# A nanobody interface with a UspA domain-containing protein

## Target and site

The target was a UspA domain-containing protein from a Chloroflexota bacterium. The site comprised a β-strand, an acidic helix beside it and nearby loops. The binder was a 120-residue nanobody, numbered here sequentially rather than by an antibody scheme. All structures were modeled, so every effect on binding should be read as a prediction, not a measurement.

Target sequence: MWVALVDGTINDSLIIKTAQGFIKNKEPLRLLYVIEVSRKFPVDKEIPELTQIAEKYLDRLEEDGKFHVNADIVQSRSVKSALIALSKEDDVEGIILGENALSDAYPQEFSQIIKNVQCNIIFCNTYANNQKENK

Starting nanobody: QVQLQESGGGLVQPGGSLRLSCAASGSLSSNNVMGWYRQTPGNQRELVATIKSDGSTKYADSLKGRFTISRENAENTVYLQMNSLKPEDTAIYYCKYDQRRGPTYLRRYWGQGTQVTVSS

A model of the two together, with the target as the first chain:
Amino acid sequence: MWVALVDGTINDSLIIKTAQGFIKNKEPLRLLYVIEVSRKFPVDKEIPELTQIAEKYLDRLEEDGKFHVNADIVQSRSVKSALIALSKEDDVEGIILGENALSDAYPQEFSQIIKNVQCNIIFCNTYANNQKENK
Amino acid sequence: QVQLQESGGGLVQPGGSLRLSCAASGSLSSNNVMGWYRQTPGNQRELVATIKSDGSTKYADSLKGRFTISRENAENTVYLQMNSLKPEDTAIYYCKYDQRRGPTYLRRYWGQGTQVTVSS
């Protein structure tokens, strides 16, 4: 099974389109939505306003696309940690994400994702897609 | 991962009854909410009923009294008993699995749906 990493931004459209190429028939799309929690707070701090934003985004995605999504909404210190944990699930064949999921200030996160994930990874080039749309 | 298998849909006459089943498998939480939603073409899904692991239930106000949700936790299966069916109950009925245990983790999964058609 393939999982798309989304964050509710416009870059998600390319990621979801790519993931739909891997789903069979009319099966539900599987998403991961990560809520990053500042180290100033416990990682298990209840943040209902952010959870509601994620749930509303997922509801709108289903309504607009006329398909069902299966989703995990997780709180984590980082996207990297959530990706590594997801990659260890037995039925996860691969994860699809945009380069926007990684900070430009942290290029070593890319290397650590490759070293530590236990499934296939597809990076969508959201920069190139945005350049095509702008021109 | 969680997998949901619905069954029990079909064609029935007005006033008839059907019992839907949804069997959950995979990496399940002992503390979850399962339920039934229904959808007609061109409309949003609407809640039918939910049931928590502890047996507490919720129903859509318009369906209370005609539909009964129940579950067997040992089999991870929920049932929807639908009585006094009306043509407006015609829809695809979807099973949903929700795990909302802990603030770090929310999981929502859908079945593929089963058709219920109420027609004379």

Initially, the nanobody's CDR3 loop lay along the target strand, with binder Thr104, Leu106 and Arg108 forming backbone hydrogen bonds to target Gln75, Ile73 and Ala71, respectively. Framework residues, including binder Arg45 and Trp110, met target Glu62 and His68. Each step was made on, and compared with, the best design so far, called the parent. All changes lay in CDR3.

## CDR3 and its flanking contacts

Step 1 changed tyrosine 109 to leucine, and the target was predicted to find the variant an essentially unchanged partner. Leucine still rested against target Asn70 but could not supply tyrosine's hydrogen bond to target Arg30, suggesting that this bond was dispensable. The parent was retained.

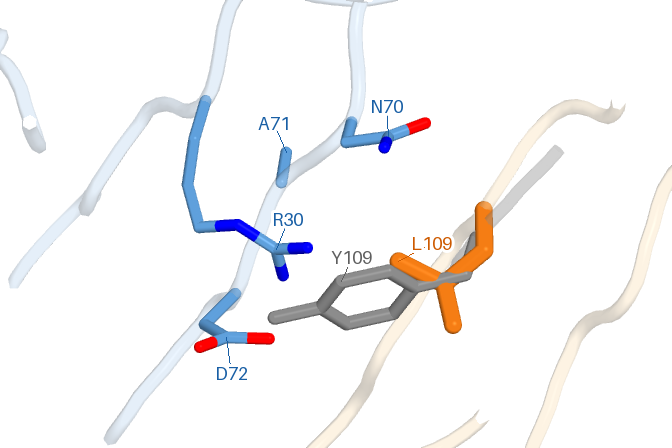
Tyrosine 109 to leucine near target Arg30 and Asn70, with the old side chain in gray, the new one in orange and target residues in blue. Throughout, dashed lines are the polar contacts of just the one model drawn; some don't hold up in repeat predictions, and the text doesn't count them.

In step 2, proline 103 to arginine greatly weakened the predicted association and was discarded. Proline had lain against target Asp44 and Glu46. Although arginine would complement their charge, no reliable complex emerged; its bulk may have fitted this spot poorly.

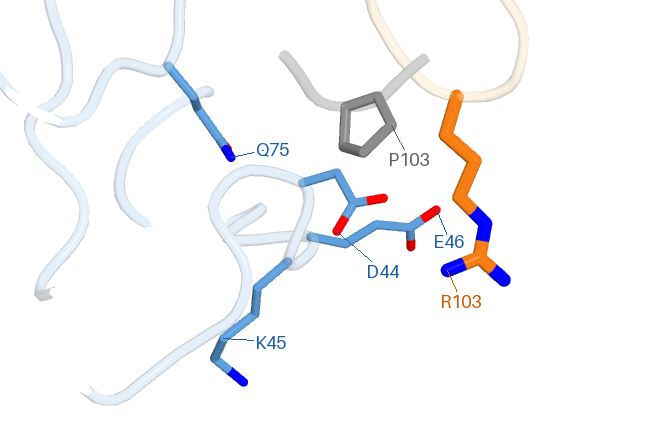
Proline 103 to arginine, superposed on the parent's pose, near target Asp44 and Glu46.

Step 3 combined arginine 100 to asparagine with leucine 106 to asparagine, and the complex was expected to form about as readily. Binder position 100 lost its salt bridge to target Glu55, while position 106 lost its side-chain packing but kept its backbone bond to target Ile73. New hydrogen bonds from binder Pro103 and Arg108 may have compensated. Neither change was kept.

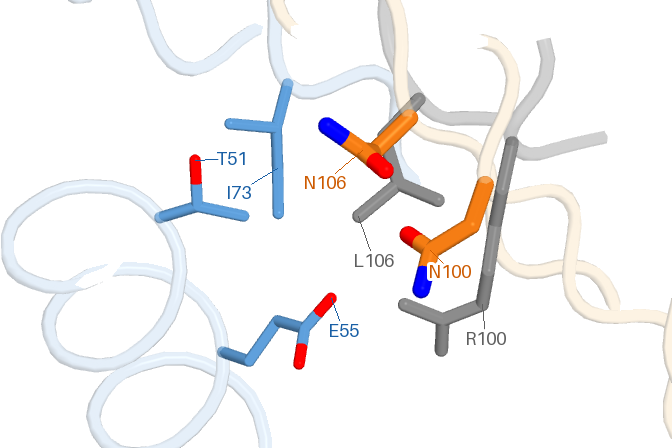
Arginine 100 and leucine 106, each changed to asparagine, near target Thr51, Glu55 and Ile73.

In step 4, tyrosine 105 to phenylalanine with tyrosine 109 to proline was predicted to weaken binding severely, and the parent stood. The tyrosines had contacted target Val74 and Asn70, respectively, but the variant could not be placed with confidence. Proline restricts the backbone and may have distorted the end of the loop, although its effect was not isolated.

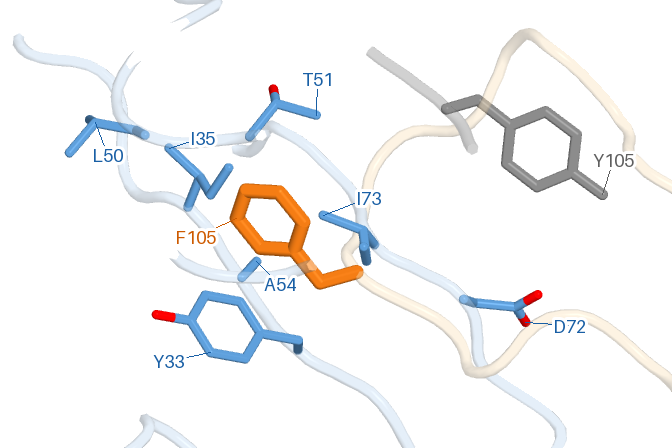
Tyrosine 105 to phenylalanine, superposed on the parent's pose, near target Asp72 and Ile73.

## Between the target's helix and strand

Step 5 changed arginine 108 to threonine, giving a much looser predicted partner that was set aside. Arginine had lain across target Leu58 and formed salt bridges with Asp59 and Glu62 on the helix. Threonine has neither that reach nor that charge, which probably explained why no dependable binding mode was found.

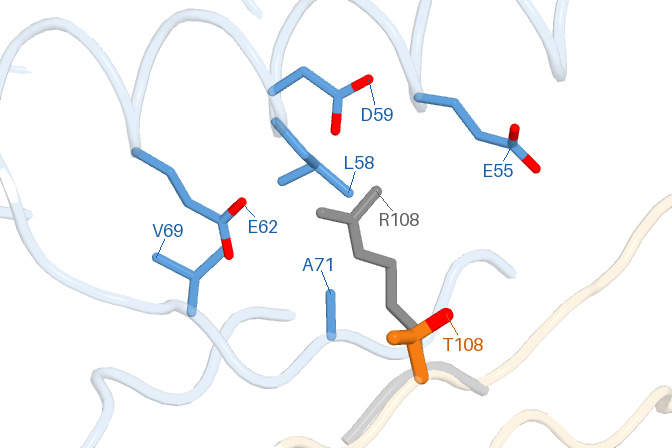
Arginine 108 to threonine, superposed on the parent's pose, near target Leu58, Asp59 and Glu62.

In step 6, arginine 107 to glutamine greatly strengthened the modeled association. Arginine had formed salt bridges with target Asp72 and Glu89, but had also sat close to the positively charged target Arg30. Neutral glutamine hydrogen-bonded to Asp72 without that repulsion, a relief that apparently outweighed the lost bridges. This variant became the parent.

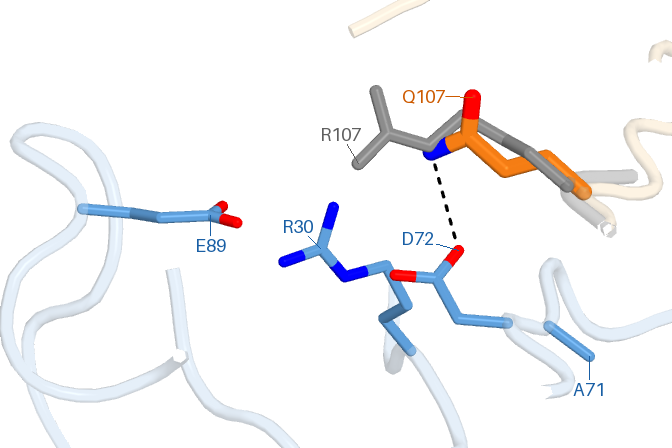
Arginine 107 to glutamine near target Arg30, Asp72 and Glu89.

With arginine 108 to valine in step 7, the complex was expected to form far less readily, and the parent was retained. The model settled on no clear arrangement. Short and nonpolar, valine presumably could not replace arginine's bonds to target Glu55, Asp59 and Glu62.

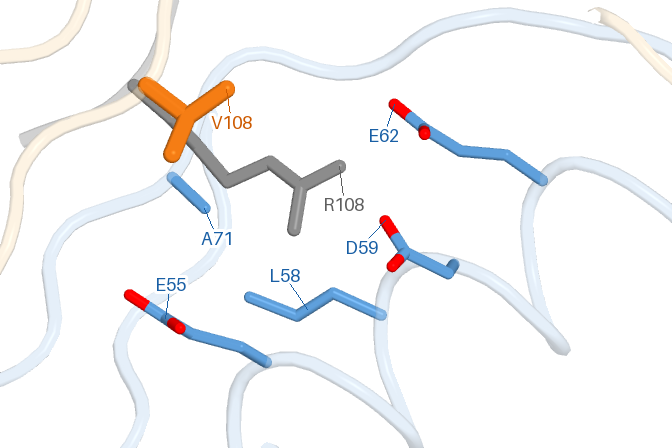
Arginine 108 to valine, superposed on the parent's pose, near target Glu55, Asp59 and Glu62.

In step 8, leucine 106 to methionine with arginine 108 to methionine was predicted to weaken binding and was dropped. Binder Met106 kept leucine's contact with target Thr51 and added packing on Ile73. Binder Met108 retained only the backbone bond to target Ala71, making the lost helix contacts the likelier cause.

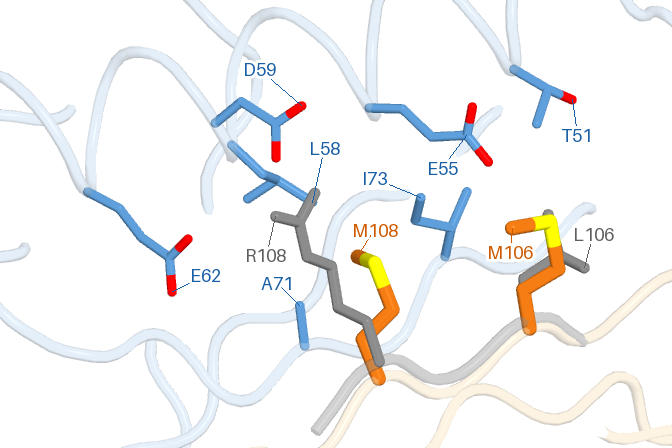
Leucine 106 and arginine 108, each changed to methionine, near target Thr51, Asp59, Glu62 and Ile73.

## Along the target strand

Step 9 paired threonine 104 to asparagine with leucine 106 to phenylalanine, yielding a tighter predicted partner and a new parent. Binder Asn104 reproduced threonine's contacts with target Asp44 and Gln75, while Phe106 kept the backbone bond to target Ile73 but lost the contact with Thr51. Elsewhere, binder Arg100 gained a salt bridge to target Glu46. The local contacts did not explain the gain, and neither change could be credited alone.

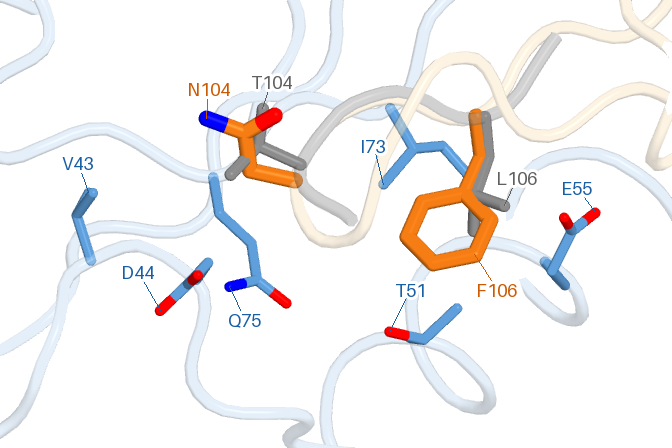
Threonine 104 to asparagine and leucine 106 to phenylalanine near target Asp44, Thr51, Ile73 and Gln75.

In step 10, asparagine 104 to histidine with tyrosine 105 to arginine scarcely altered the computed association, and neither was kept. Histidine preserved asparagine's contacts. Arginine exchanged tyrosine's hydrogen bond to target Asp72 for salt bridges with Asp72 and Glu89, but approached target Arg30, so attraction and repulsion may have canceled.

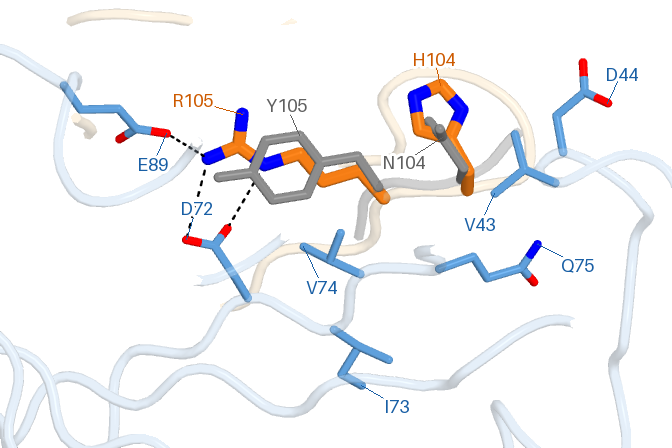
Asparagine 104 to histidine and tyrosine 105 to arginine near target Asp44, Asp72, Gln75 and Glu89.

Step 11 introduced tyrosine 105 to phenylalanine and glutamine 107 to glutamate, and the complex was expected to form less readily. Phenylalanine still leaned on target Asp72 and Val74, but both positions lost their hydrogen bonds to Asp72. Glutamate also placed a negative charge beside that aspartate, probably adding repulsion. The parent stood.

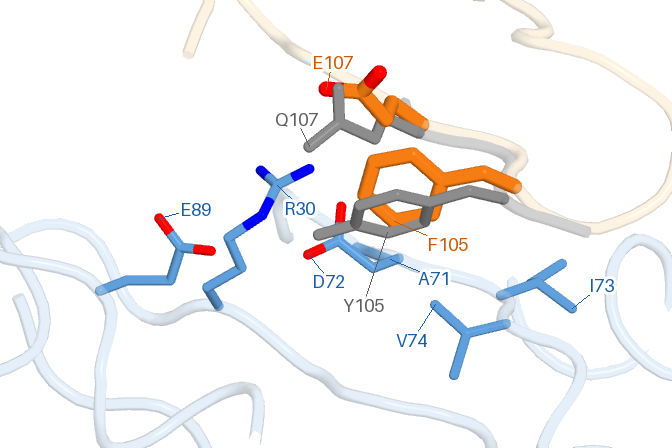
Tyrosine 105 to phenylalanine and glutamine 107 to glutamate near target Asp72 and Val74.

## The two ends of the paired segment

In step 12, arginine 108 to threonine with tyrosine 109 to glycine was predicted to weaken binding and was discarded. Threonine held on to target Ala71 but lost the helix, and glycine gave up target Arg30 and only grazed Val69 and Asn70. The penalty was milder than for threonine alone in step 5, but the parents differed, so glycine could not be credited.

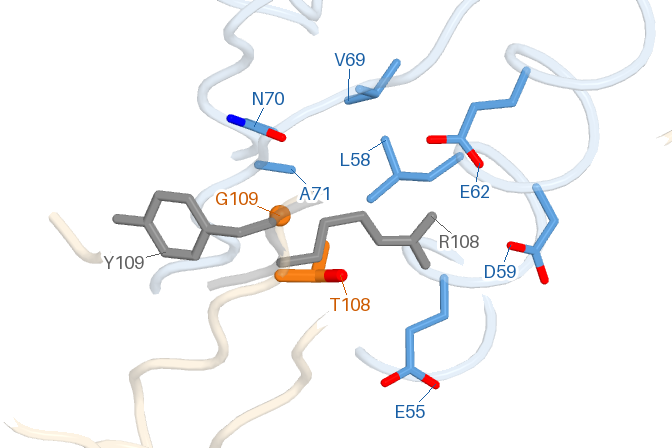
Arginine 108 to threonine and tyrosine 109 to glycine near target Asp59, Glu62, Asn70 and Ala71.

Step 13 combined arginine 108 to leucine with tyrosine 109 to phenylalanine, producing a far looser predicted partner that was not kept. Leucine retained only the backbone bond to target Ala71, and phenylalanine contacted target Asn70 but no longer Arg30. Binder Arg45 and Arg100 also lost salt bridges to target Asp59 and Glu46, respectively, suggesting a wider disturbance.

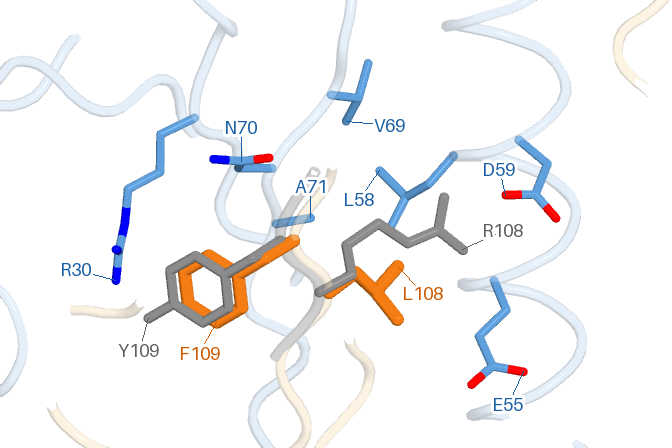
Arginine 108 to leucine and tyrosine 109 to phenylalanine near target Arg30, Leu58, Asp59 and Asn70.

In step 14, proline 103 to asparagine with tyrosine 105 to lysine strengthened the predicted association, and the variant became the parent. Proline had merely rested on target Asp44. Asparagine hydrogen-bonded to that residue's backbone, contacted target Glu46 and bonded through its own backbone to target Gln75. Lysine stayed against target Val74 but lost tyrosine's contacts with Asp72. The new hydrogen bonds offered a plausible explanation, although the changes were not separated.

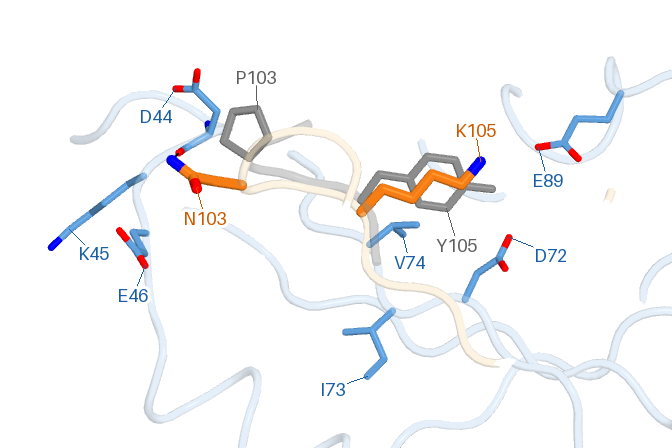
Proline 103 to asparagine and tyrosine 105 to lysine near target Asp44, Glu46, Asp72 and Val74.

After arginine 108 to asparagine in step 15, the complex was expected to form much less readily, and the change was dropped. No trustworthy placement was obtained. Although polar, asparagine was probably too short and lacked the charge to engage the acidic helix as arginine had.

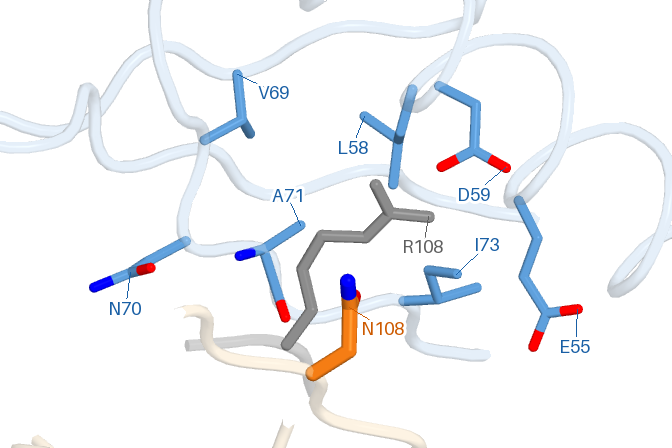
Arginine 108 to asparagine, superposed on the parent's pose, near target Glu55, Leu58 and Asp59.

In step 16, arginine 108 to lysine was predicted to weaken binding, and the parent stood. Lysine kept the backbone bond to target Ala71 but none of the helix contacts. Positive charge alone thus appeared insufficient; arginine's broad guanidinium group, able to donate hydrogen bonds in several directions, probably mattered too.

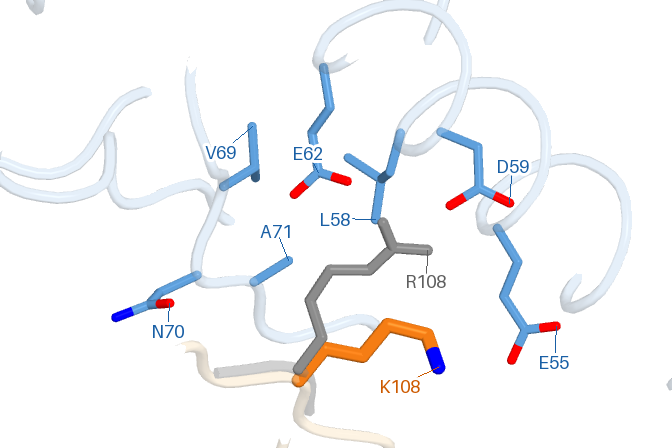
Arginine 108 to lysine near target Glu55, Asp59, Glu62 and Ala71.

## The interface as a whole

The best design came from step 14 and carried Asn103, Asn104, Lys105, Phe106 and Gln107. Its interface was modeled with confidence, and it was predicted to bind far more strongly than the starting nanobody.

Final nanobody: QVQLQESGGGLVQPGGSLRLSCAASGSLSSNNVMGWYRQTPGNQRELVATIKSDGSTKYADSLKGRFTISRENAENTVYLQMNSLKPEDTAIYYCKYDQRRGNNKFQRYWGQGTQVTVSS

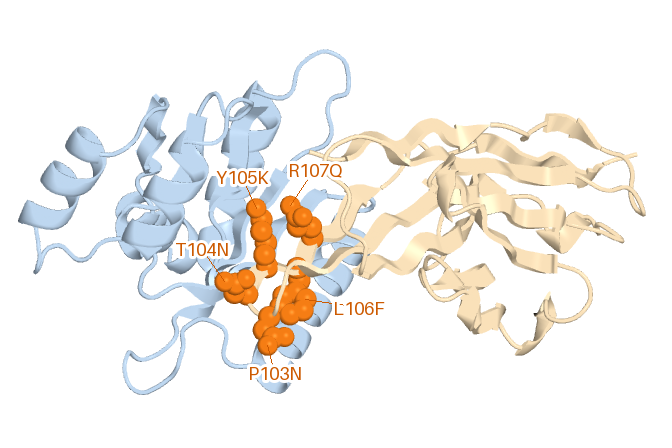
The final complex, with the target in pale blue, the binder in pale orange and side chains differing from the start as orange spheres.

The predictions favored a CDR3 paired with the target strand through the backbones of binder positions 104, 106 and 108, supported by binder Arg45 and Trp110 at target Glu62. Position 108 called for arginine, spanning target Leu58 to reach Glu55, Asp59 and Glu62; every variant replacing it fared worse. Position 107 favored neutral, polar glutamine, which bonded to target Asp72 without repelling Arg30.

Binder positions 104 to 106 accepted more varied side chains, and position 109 tolerated leucine. Asn104 with Phe106, and Asn103 with Lys105, were favored as pairs. The predictions argued against arginine at 103 or 107 and any substitute for Arg108, and, less firmly because they were tested only in combination, against glutamate at 107 and proline at 109.